User: I have a target, small ribosomal subunit protein uS17, and a nanobody as the starting binder.

Target: MEARNLRKTRTGVVTSNKMEKTITVAVERKVKHPIYGKFVKKTTKFHAHDDKNECSIGDIVKIMETRPLSKTKRWRLVEVVEKVK

Nanobody: DVQLVESGGGLVQPGGSLRLSCAASGDIGIILGMGWYRQAPGKQRELVATINYLGYTRYADSVKGRFTISRDNAKNTVYLQMNSLRPEDTAVYYCNALEVNDDNRTTRYWGQGTLVTVSS

This is the structural model for those sequences.
Amino acid sequence: MEARNLRKTRTGVVTSNKMEKTITVAVERKVKHPIYGKFVKKTTKFHAHDDKNECSIGDIVKIMETRPLSKTKRWRLVEVVEKVK
Amino acid sequence: DVQLVESGGGLVQPGGSLRLSCAASGDIGIILGMGWYRQAPGKQRELVATINYLGYTRYADSVKGRFTISRDNAKNTVYLQMNSLRPEDTAVYYCNALEVNDDNRTTRYWGQGTLVTVSS
Repeated sequence: MEARNLRKTRTGVVTSNKMEKTITVAVERKVKHPIYGKFVKKTTKFHAHDDKNECSIGDIVKIMETRPLSKTKRWRLVEVVEKVK
Repeated sequence: DVQLVESGGGLVQPGGSLRLSCAASGDIGIILGMGWYRQAPGKQRELVATINYLGYTRYADSVKGRFTISRDNAKNTVYLQMNSLRPEDTAVYYCNALEVNDDNRTTRYWGQGTLVTVSS
């Protein structure tokens, strides 16, 4: 059986933890500008499941793609890379 | 790879001020956060201050109210303004950066350190 690592991961900063077991993570990435060819930075926000409510706003976290947990929650917390507190 | 270049260390009298700078250069992905740690002789390296790319900061209790971390995101540069310096602030200060690359791997980089001596 082949090992699967096809689920996407993202790393970013927690911007909200107001909802129970849910964090919002801002992820910044470099993307190539379609016209000028230069790299620019874009930020996307993701909703992720934090089953233990362990994240604080400002934490640097890794999230992984999962089955949809709600209409907007398609990610789960995998690792807290750096705590702000 | 990312290179960190530190500057601003030196000798200063108690009560004085110094401003440290650290610039990241090289093949940089996304800098998630940067900061300063310090190590005095015979002591373990300790966190001084960190700031992430959204501006959230953390300070060691021993420096709160005296030190201010800031960053220039466009330059991938972090600054540490150190005011009201005390002899116990004497240490080698290390810049640190946390980078995520295109592979979604995180790597932590360290500078070589800059000496801060607070003495009469």

How does the nanobody sit?

Advisor: All structures and binding outcomes here come from computation, with nothing measured. Numbering is sequential along each chain, with no antibody scheme.

The nanobody lies mostly across the target's strands. In CDR1, Ile28's backbone hydrogen-bonds to target Lys30, Ile30 rests against target Glu28, Arg29 and Lys41, and Leu32 against target Thr11 and Ile60. In CDR2, Asn52, Tyr53, Leu54 and Tyr56 gather around target Val13, while Arg58 reaches target Val84. In CDR3, Leu98 meets target Ile60, Asn104 hydrogen-bonds to target Thr9's backbone, and Arg108 forms a salt bridge with target Glu82.

User: What happens with the binder substitutions Tyr56→Phe/Asn104→Asp?

Advisor: The modelled interface improves, and this design becomes the incumbent. Phe56 keeps tyrosine's contacts with target Val13, Ile57 and Gly58. Where Asn104 bonded only to target Thr9's backbone, Asp104 hydrogen-bonds to Thr9 and Thr11, including the latter's backbone, and lies against Arg10. A carboxylate plausibly suits these hydroxyls and their basic neighbour, though the trial doesn't separate the two substitutions.

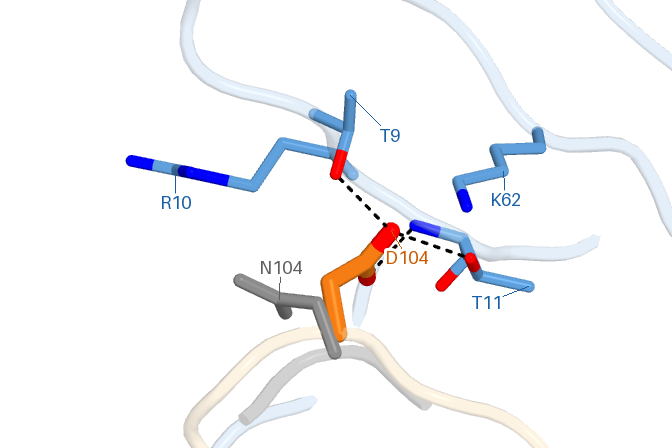
Asn104→Asp near target Thr9, Arg10, Thr11 and Lys62, with the old side chain gray, the new orange and target residues blue. Dashes in these pictures mark polar contacts in a single prediction; the discussion ignores those that don't recur across predictions.

User: How about Leu32→Asn/Phe56→Tyr?

Advisor: Predicted binding is weaker, so the incumbent stays. Asn32 keeps leucine's contact with target Ile60 but loses Thr11, and Tyr56 loses target Val13. Binder Asp104 also gives up some hydrogen bonds, despite gaining a salt bridge to target Arg10. A polar amide may fit poorly between Thr11 and Ile60.

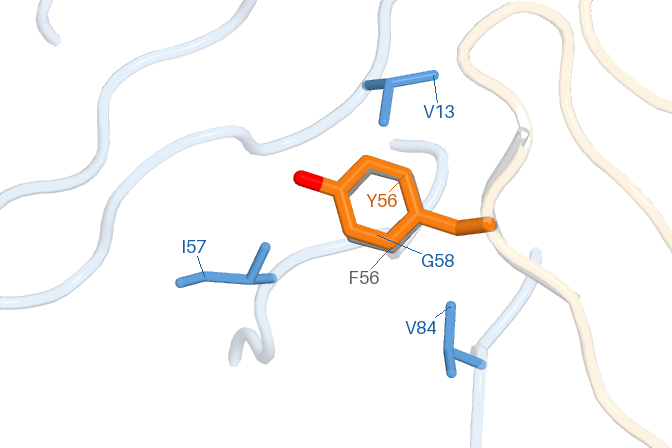
Phe56→Tyr beside target Val13, Ile57, Gly58 and Val84.

User: And Tyr53→Ala/Leu98→Gln?

Advisor: The modelled interface deteriorates. Tyr53 lay against target Val13 and Glu28 and hydrogen-bonded to Ala26's backbone, whereas alanine makes no lasting contact. Gln98 only grazes target Ile60, where leucine sat firmly. Either loss of packing could explain the result, and neither substitution is kept.

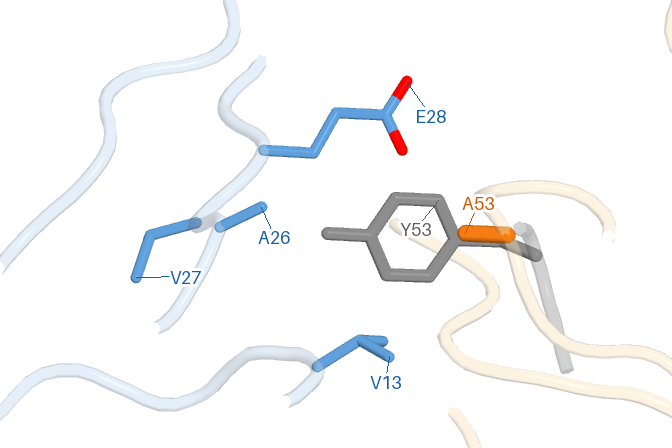
Tyr53→Ala with target Val13, Ala26, Val27 and Glu28.

User: What does Thr50→Ser/Arg108→Asn do?

Advisor: Predicted binding is essentially unchanged, and the incumbent remains. Asn108 loses arginine's salt bridge to target Glu82. However, Ser50 hydrogen-bonds to that glutamate, which threonine only brushed, and binder Arg58 forms a new salt bridge with it. This suggests that Glu82 can accept partners from different binder positions.

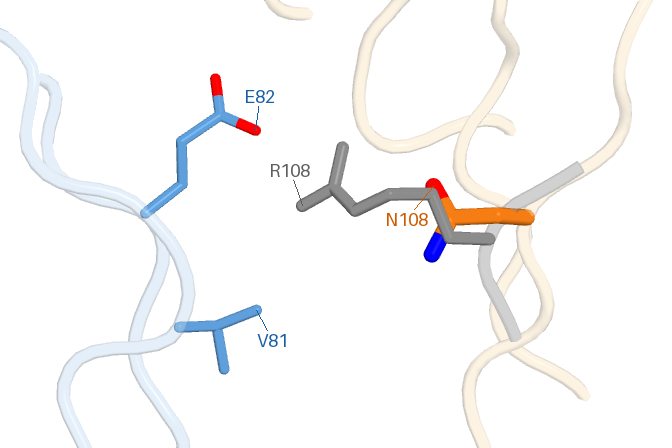
Arg108→Asn near target Val81 and Glu82.

User: What about Leu54→Phe/Phe56→Arg?

Advisor: This pair weakens predicted binding and is dropped. Phe54 retains target Val13 and adds Ala26. Arg56 hydrogen-bonds to target Ile57's backbone and reaches Val84, but leaves Val13. Binder Tyr53 also trades its Val13 and Ala26 contacts for a hydrogen bond to target Glu28. The new polar bonds may not repay the lost hydrophobic cover.

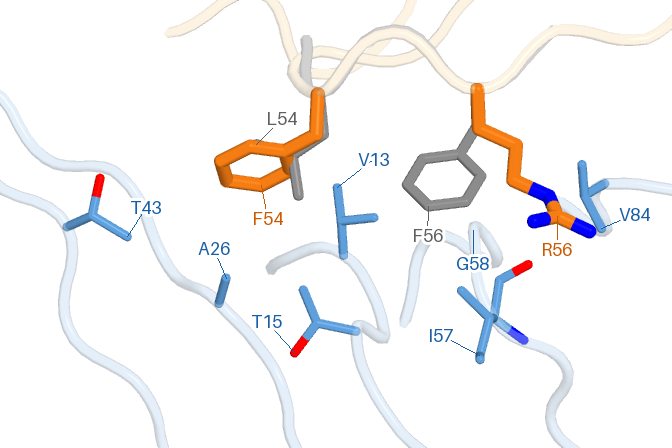
Leu54→Phe/Phe56→Arg around target Val13, Ala26, Ile57, Gly58 and Val84.

User: How does Asp104→Thr/Thr106→Tyr fare?

Advisor: The modelled interface deteriorates, leaving the incumbent in place. Aspartate's network with target Thr9, Arg10 and Thr11 shrinks to a bond from Thr104's backbone to Thr9. Tyr106, replacing a threonine that skimmed target Thr11, hydrogen-bonds to Glu79 and leans on Val81. That gain apparently cannot offset losing the carboxylate.

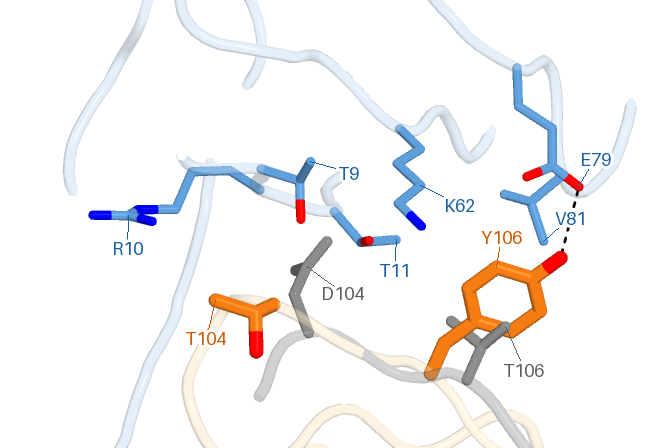
Asp104→Thr/Thr106→Tyr with target Thr9, Arg10, Thr11, Glu79 and Val81.

User: And Ile30→Leu/Leu98→Val/Asp102→Lys?

Advisor: Predicted binding weakens, so none is retained. Leu30 keeps target Glu28 and Arg29 but exchanges Lys41 for Lys30. The shorter Val98 loses target Ile60. Asp102 had only a faint contact with target Arg29, and lysine, which arginine would repel, has no stable partner. Any of these could contribute.

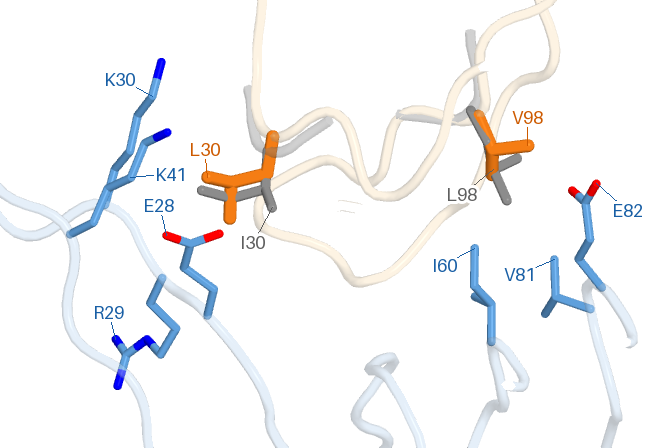
Ile30→Leu/Leu98→Val near target Glu28, Arg29, Lys30, Lys41 and Ile60.

User: What comes of Phe56→Arg/Asp104→Ser?

Advisor: The modelled interface deteriorates sharply, and the incumbent stands. Arg56 stays against target Ile57 and Gly58 but again loses Val13. Ser104 remains beside target Thr9 and Arg10, yet lacks aspartate's charge, and its hydrogen bonds all involve backbone atoms. Disturbing two separate patches together may explain the size of the drop.

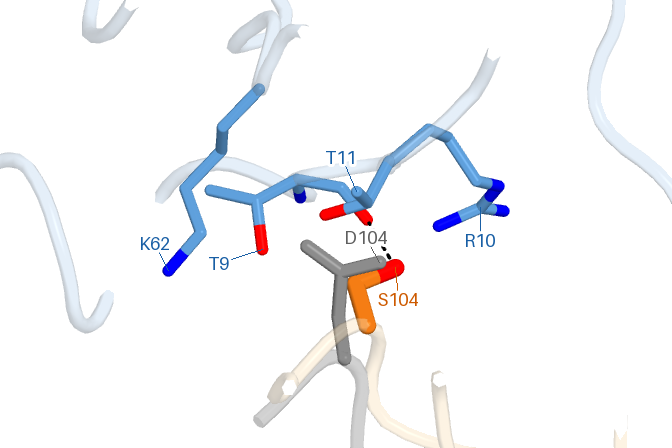
Asp104→Ser beside target Thr9, Arg10, Thr11 and Lys62.

User: What about Leu32→Asn/Arg58→His?

Advisor: Weaker predicted binding rules this pair out. His58 shifts arginine's hydrogen bond from target Lys83's backbone to Val84's and adds contact with Lys85. Asn32 again loses target Thr11, and binder Asp104 sheds its hydrogen bonds to Thr9 and Thr11 while pairing with Arg10. Both Asn32 trials disturb Asp104, so Leu32 may help support that network.

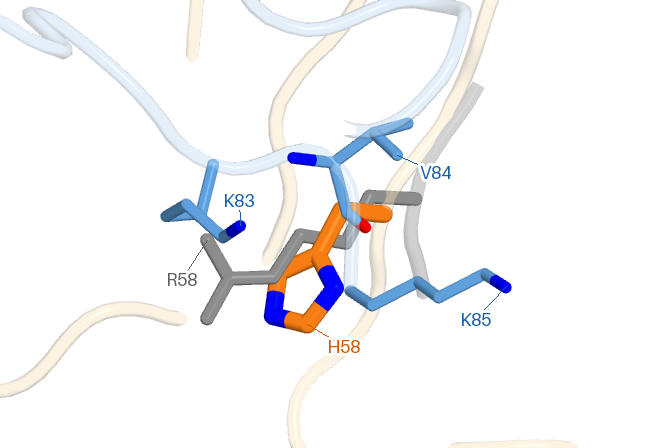
Arg58→His with target Lys83, Val84 and Lys85.

User: How does Gly33→Arg/Thr106→Leu turn out?

Advisor: Predicted binding is stronger, making this the new incumbent. Gly33 hardly reached target Ile60, whereas arginine lays its chain against it and forms a salt bridge with Glu82. Leu106 turns threonine's glancing contact into packing against target Thr11 and Val81, although binder Leu32 loses Thr11. Both substitutions seem to fill underused space, and their shares cannot be separated.

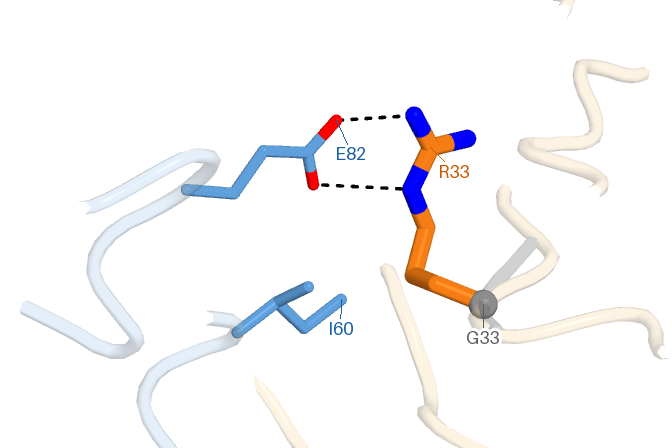
Gly33→Arg beside target Ile60 and Glu82.

User: And Tyr53→Ile/Glu99→Asp/Asn101→Asp?

Advisor: The modelled interface improves, and all three join the incumbent. Ile53 keeps only target Glu28, giving up tyrosine's Val13 contact and Ala26 backbone bond. Binder positions 99 and 101 make no lasting contact before or after. Binder Leu32 regains target Thr11, and Phe56 moves from target Val13 to Val84. These contacts don't clearly explain the gain, though extra negative charge might suit this basic target.

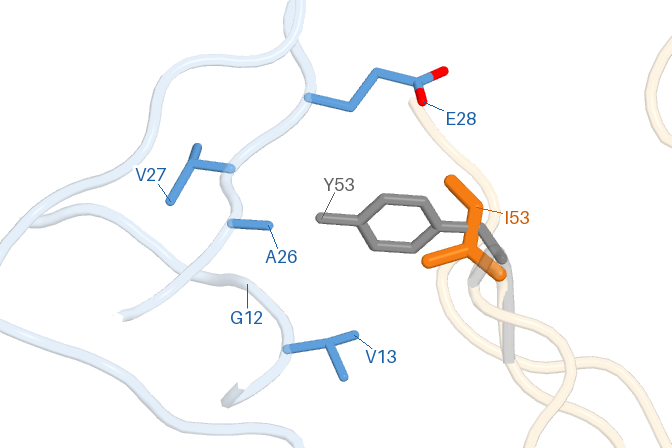
Tyr53→Ile near target Val13, Ala26, Val27 and Glu28.

User: What happens with Asp104→Gly/Arg108→Ala?

Advisor: Predicted binding is weaker, and both are discarded. Gly104 loses the whole aspartate network, which by now includes a salt bridge to target Lys62. Ala108 cannot reach target Glu82, and binder Leu98 slips off Ile60 and Glu82. Replacing Arg108 was tolerated earlier, which points toward Asp104, but other groups may have compensated then.

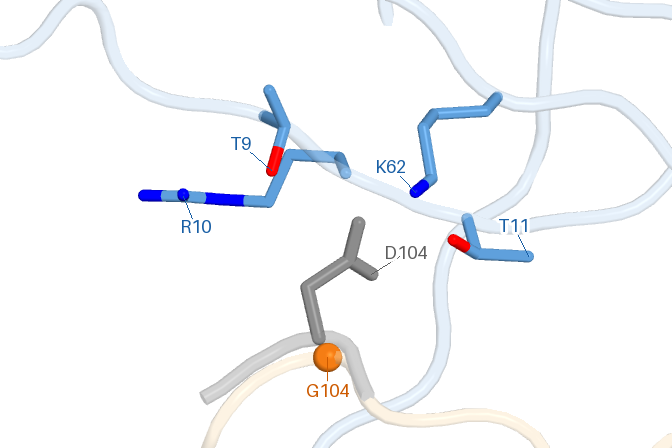
Asp104→Gly with target Thr9, Arg10, Thr11 and Lys62.

User: How about Gly29→Phe/Ile30→Gly?

Advisor: Predicted binding is much weaker, so the incumbent holds. Phe29 merely brushes target Lys30, as glycine did. Gly30 forfeits isoleucine's packing against target Glu28, Arg29 and Lys41, whose side chains offer nonpolar stems despite their charged tips. Binder Asp104 also loses target Lys62. The missing isoleucine is a likely cause, though moving a glycine may also reshape CDR1.

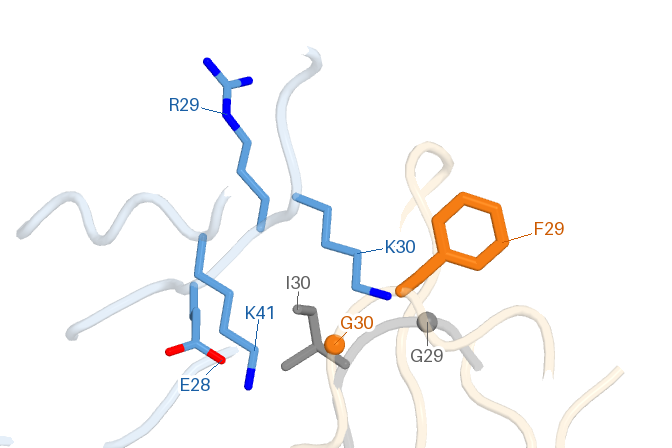
Gly29→Phe/Ile30→Gly around target Glu28, Arg29, Lys30 and Lys41.

User: What does Asn52→Thr/Phe56→Ala do?

Advisor: The modelled interface deteriorates, and neither is adopted. Thr52 loses asparagine's hydrogen bond to target Gly58's backbone. Ala56 is too small to reproduce the ring's packing against target Ile57, Gly58 and Val84, and the bridge from binder Asp104 to target Lys62 disappears. CDR2 probably needs reach to hold this loop and strand.

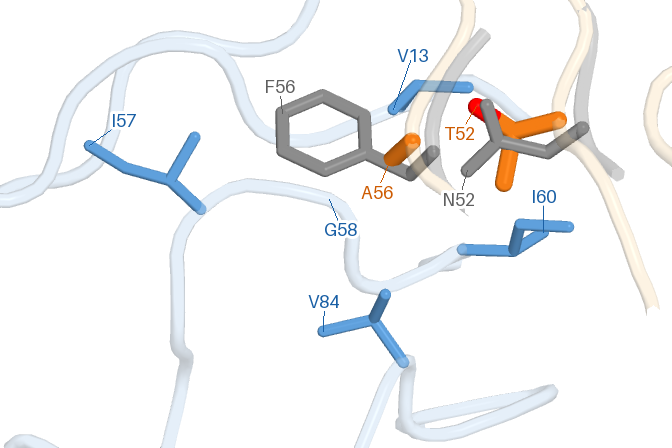
Asn52→Thr/Phe56→Ala near target Val13, Ile57, Gly58, Ile60 and Val84.

User: And Arg33→Ala/Asp104→Ser?

Advisor: Predicted binding weakens, and the incumbent is unchanged. Ala33 scarcely reaches target Ile60 and has no charge for Glu82. Ser104 keeps only a hydrogen bond to target Thr9's backbone, losing Arg10, Thr11 and Lys62. Each substitution removes a salt bridge, so both may matter.

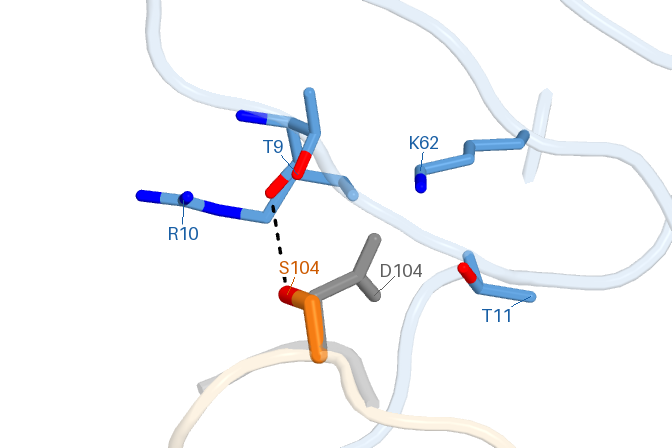
Asp104→Ser among target Thr9, Arg10, Thr11 and Lys62.

User: What about Arg33→Tyr/Arg58→Gln?

Advisor: The modelled interface deteriorates, so this pair is set aside. Tyr33 still contacts target Ile60 but offers Glu82 a neutral hydrogen bond in place of a salt bridge. Gln58 keeps target Lys85 and adds Val84. Meanwhile binder Phe56 loses Val84, and Leu98 loses target Ile60 and Glu82. Lost charge pairing or displaced neighbours could be responsible.

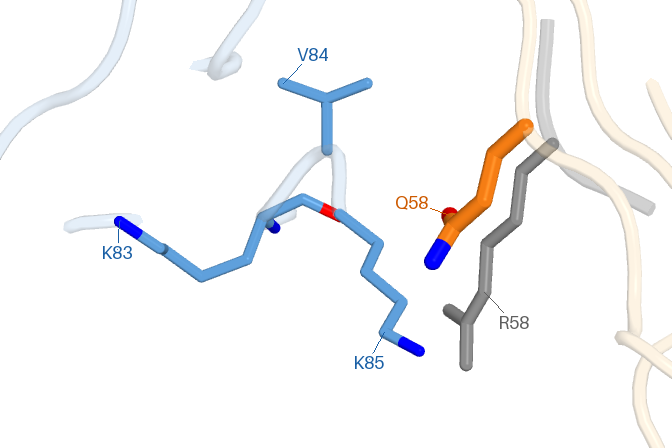
Arg58→Gln beside target Lys83, Val84 and Lys85.

User: Which design is best overall?

Advisor: The incumbent carrying Gly33→Arg/Tyr53→Ile/Tyr56→Phe/Glu99→Asp/Asn101→Asp/Asn104→Asp/Thr106→Leu. Its predicted binding is much stronger than the starting design's, and its interface is modelled with confidence.

Its sequence: DVQLVESGGGLVQPGGSLRLSCAASGDIGIILRMGWYRQAPGKQRELVATINILGFTRYADSVKGRFTISRDNAKNTVYLQMNSLRPEDTAVYYCNALDVDDDDRLTRYWGQGTLVTVSS

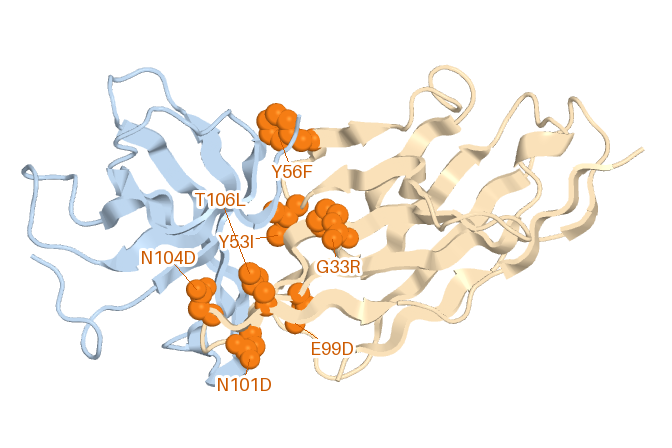
The final complex, with the target pale blue, the binder pale orange and side chains that differ from the start as orange spheres.

User: What does this target want from a binder?

Advisor: The predictions favor hydrophobic packing combined with well-placed charges, although substitutions came in groups and individual roles are inferred.

On the polar side, they favor aspartate at binder position 104, facing target Thr9, Arg10, Thr11 and Lys62, and arginine at 33, spanning target Ile60 and Glu82. Binder Arg108 also pairs with Glu82 but looks more replaceable, while Asn52 bonds to target Gly58's backbone.

For packing, they favor binder Ile30 against target Glu28, Arg29 and Lys41, and leucines at 32, 98 and 106 over target Thr11, Ile60 and Val81. In CDR2, binder Leu54 covers target Val13, Ile53 meets Glu28, and Phe56 lies against Ile57, Gly58 and Val84.

They argue against removing the charge at binder positions 33 or 104, shrinking the side chains at 30, 56 or 98, and putting polar side chains at 32, 56 or 98. A new hydrogen bond is no assurance of stronger predicted binding when it comes with lost packing or a lost salt bridge.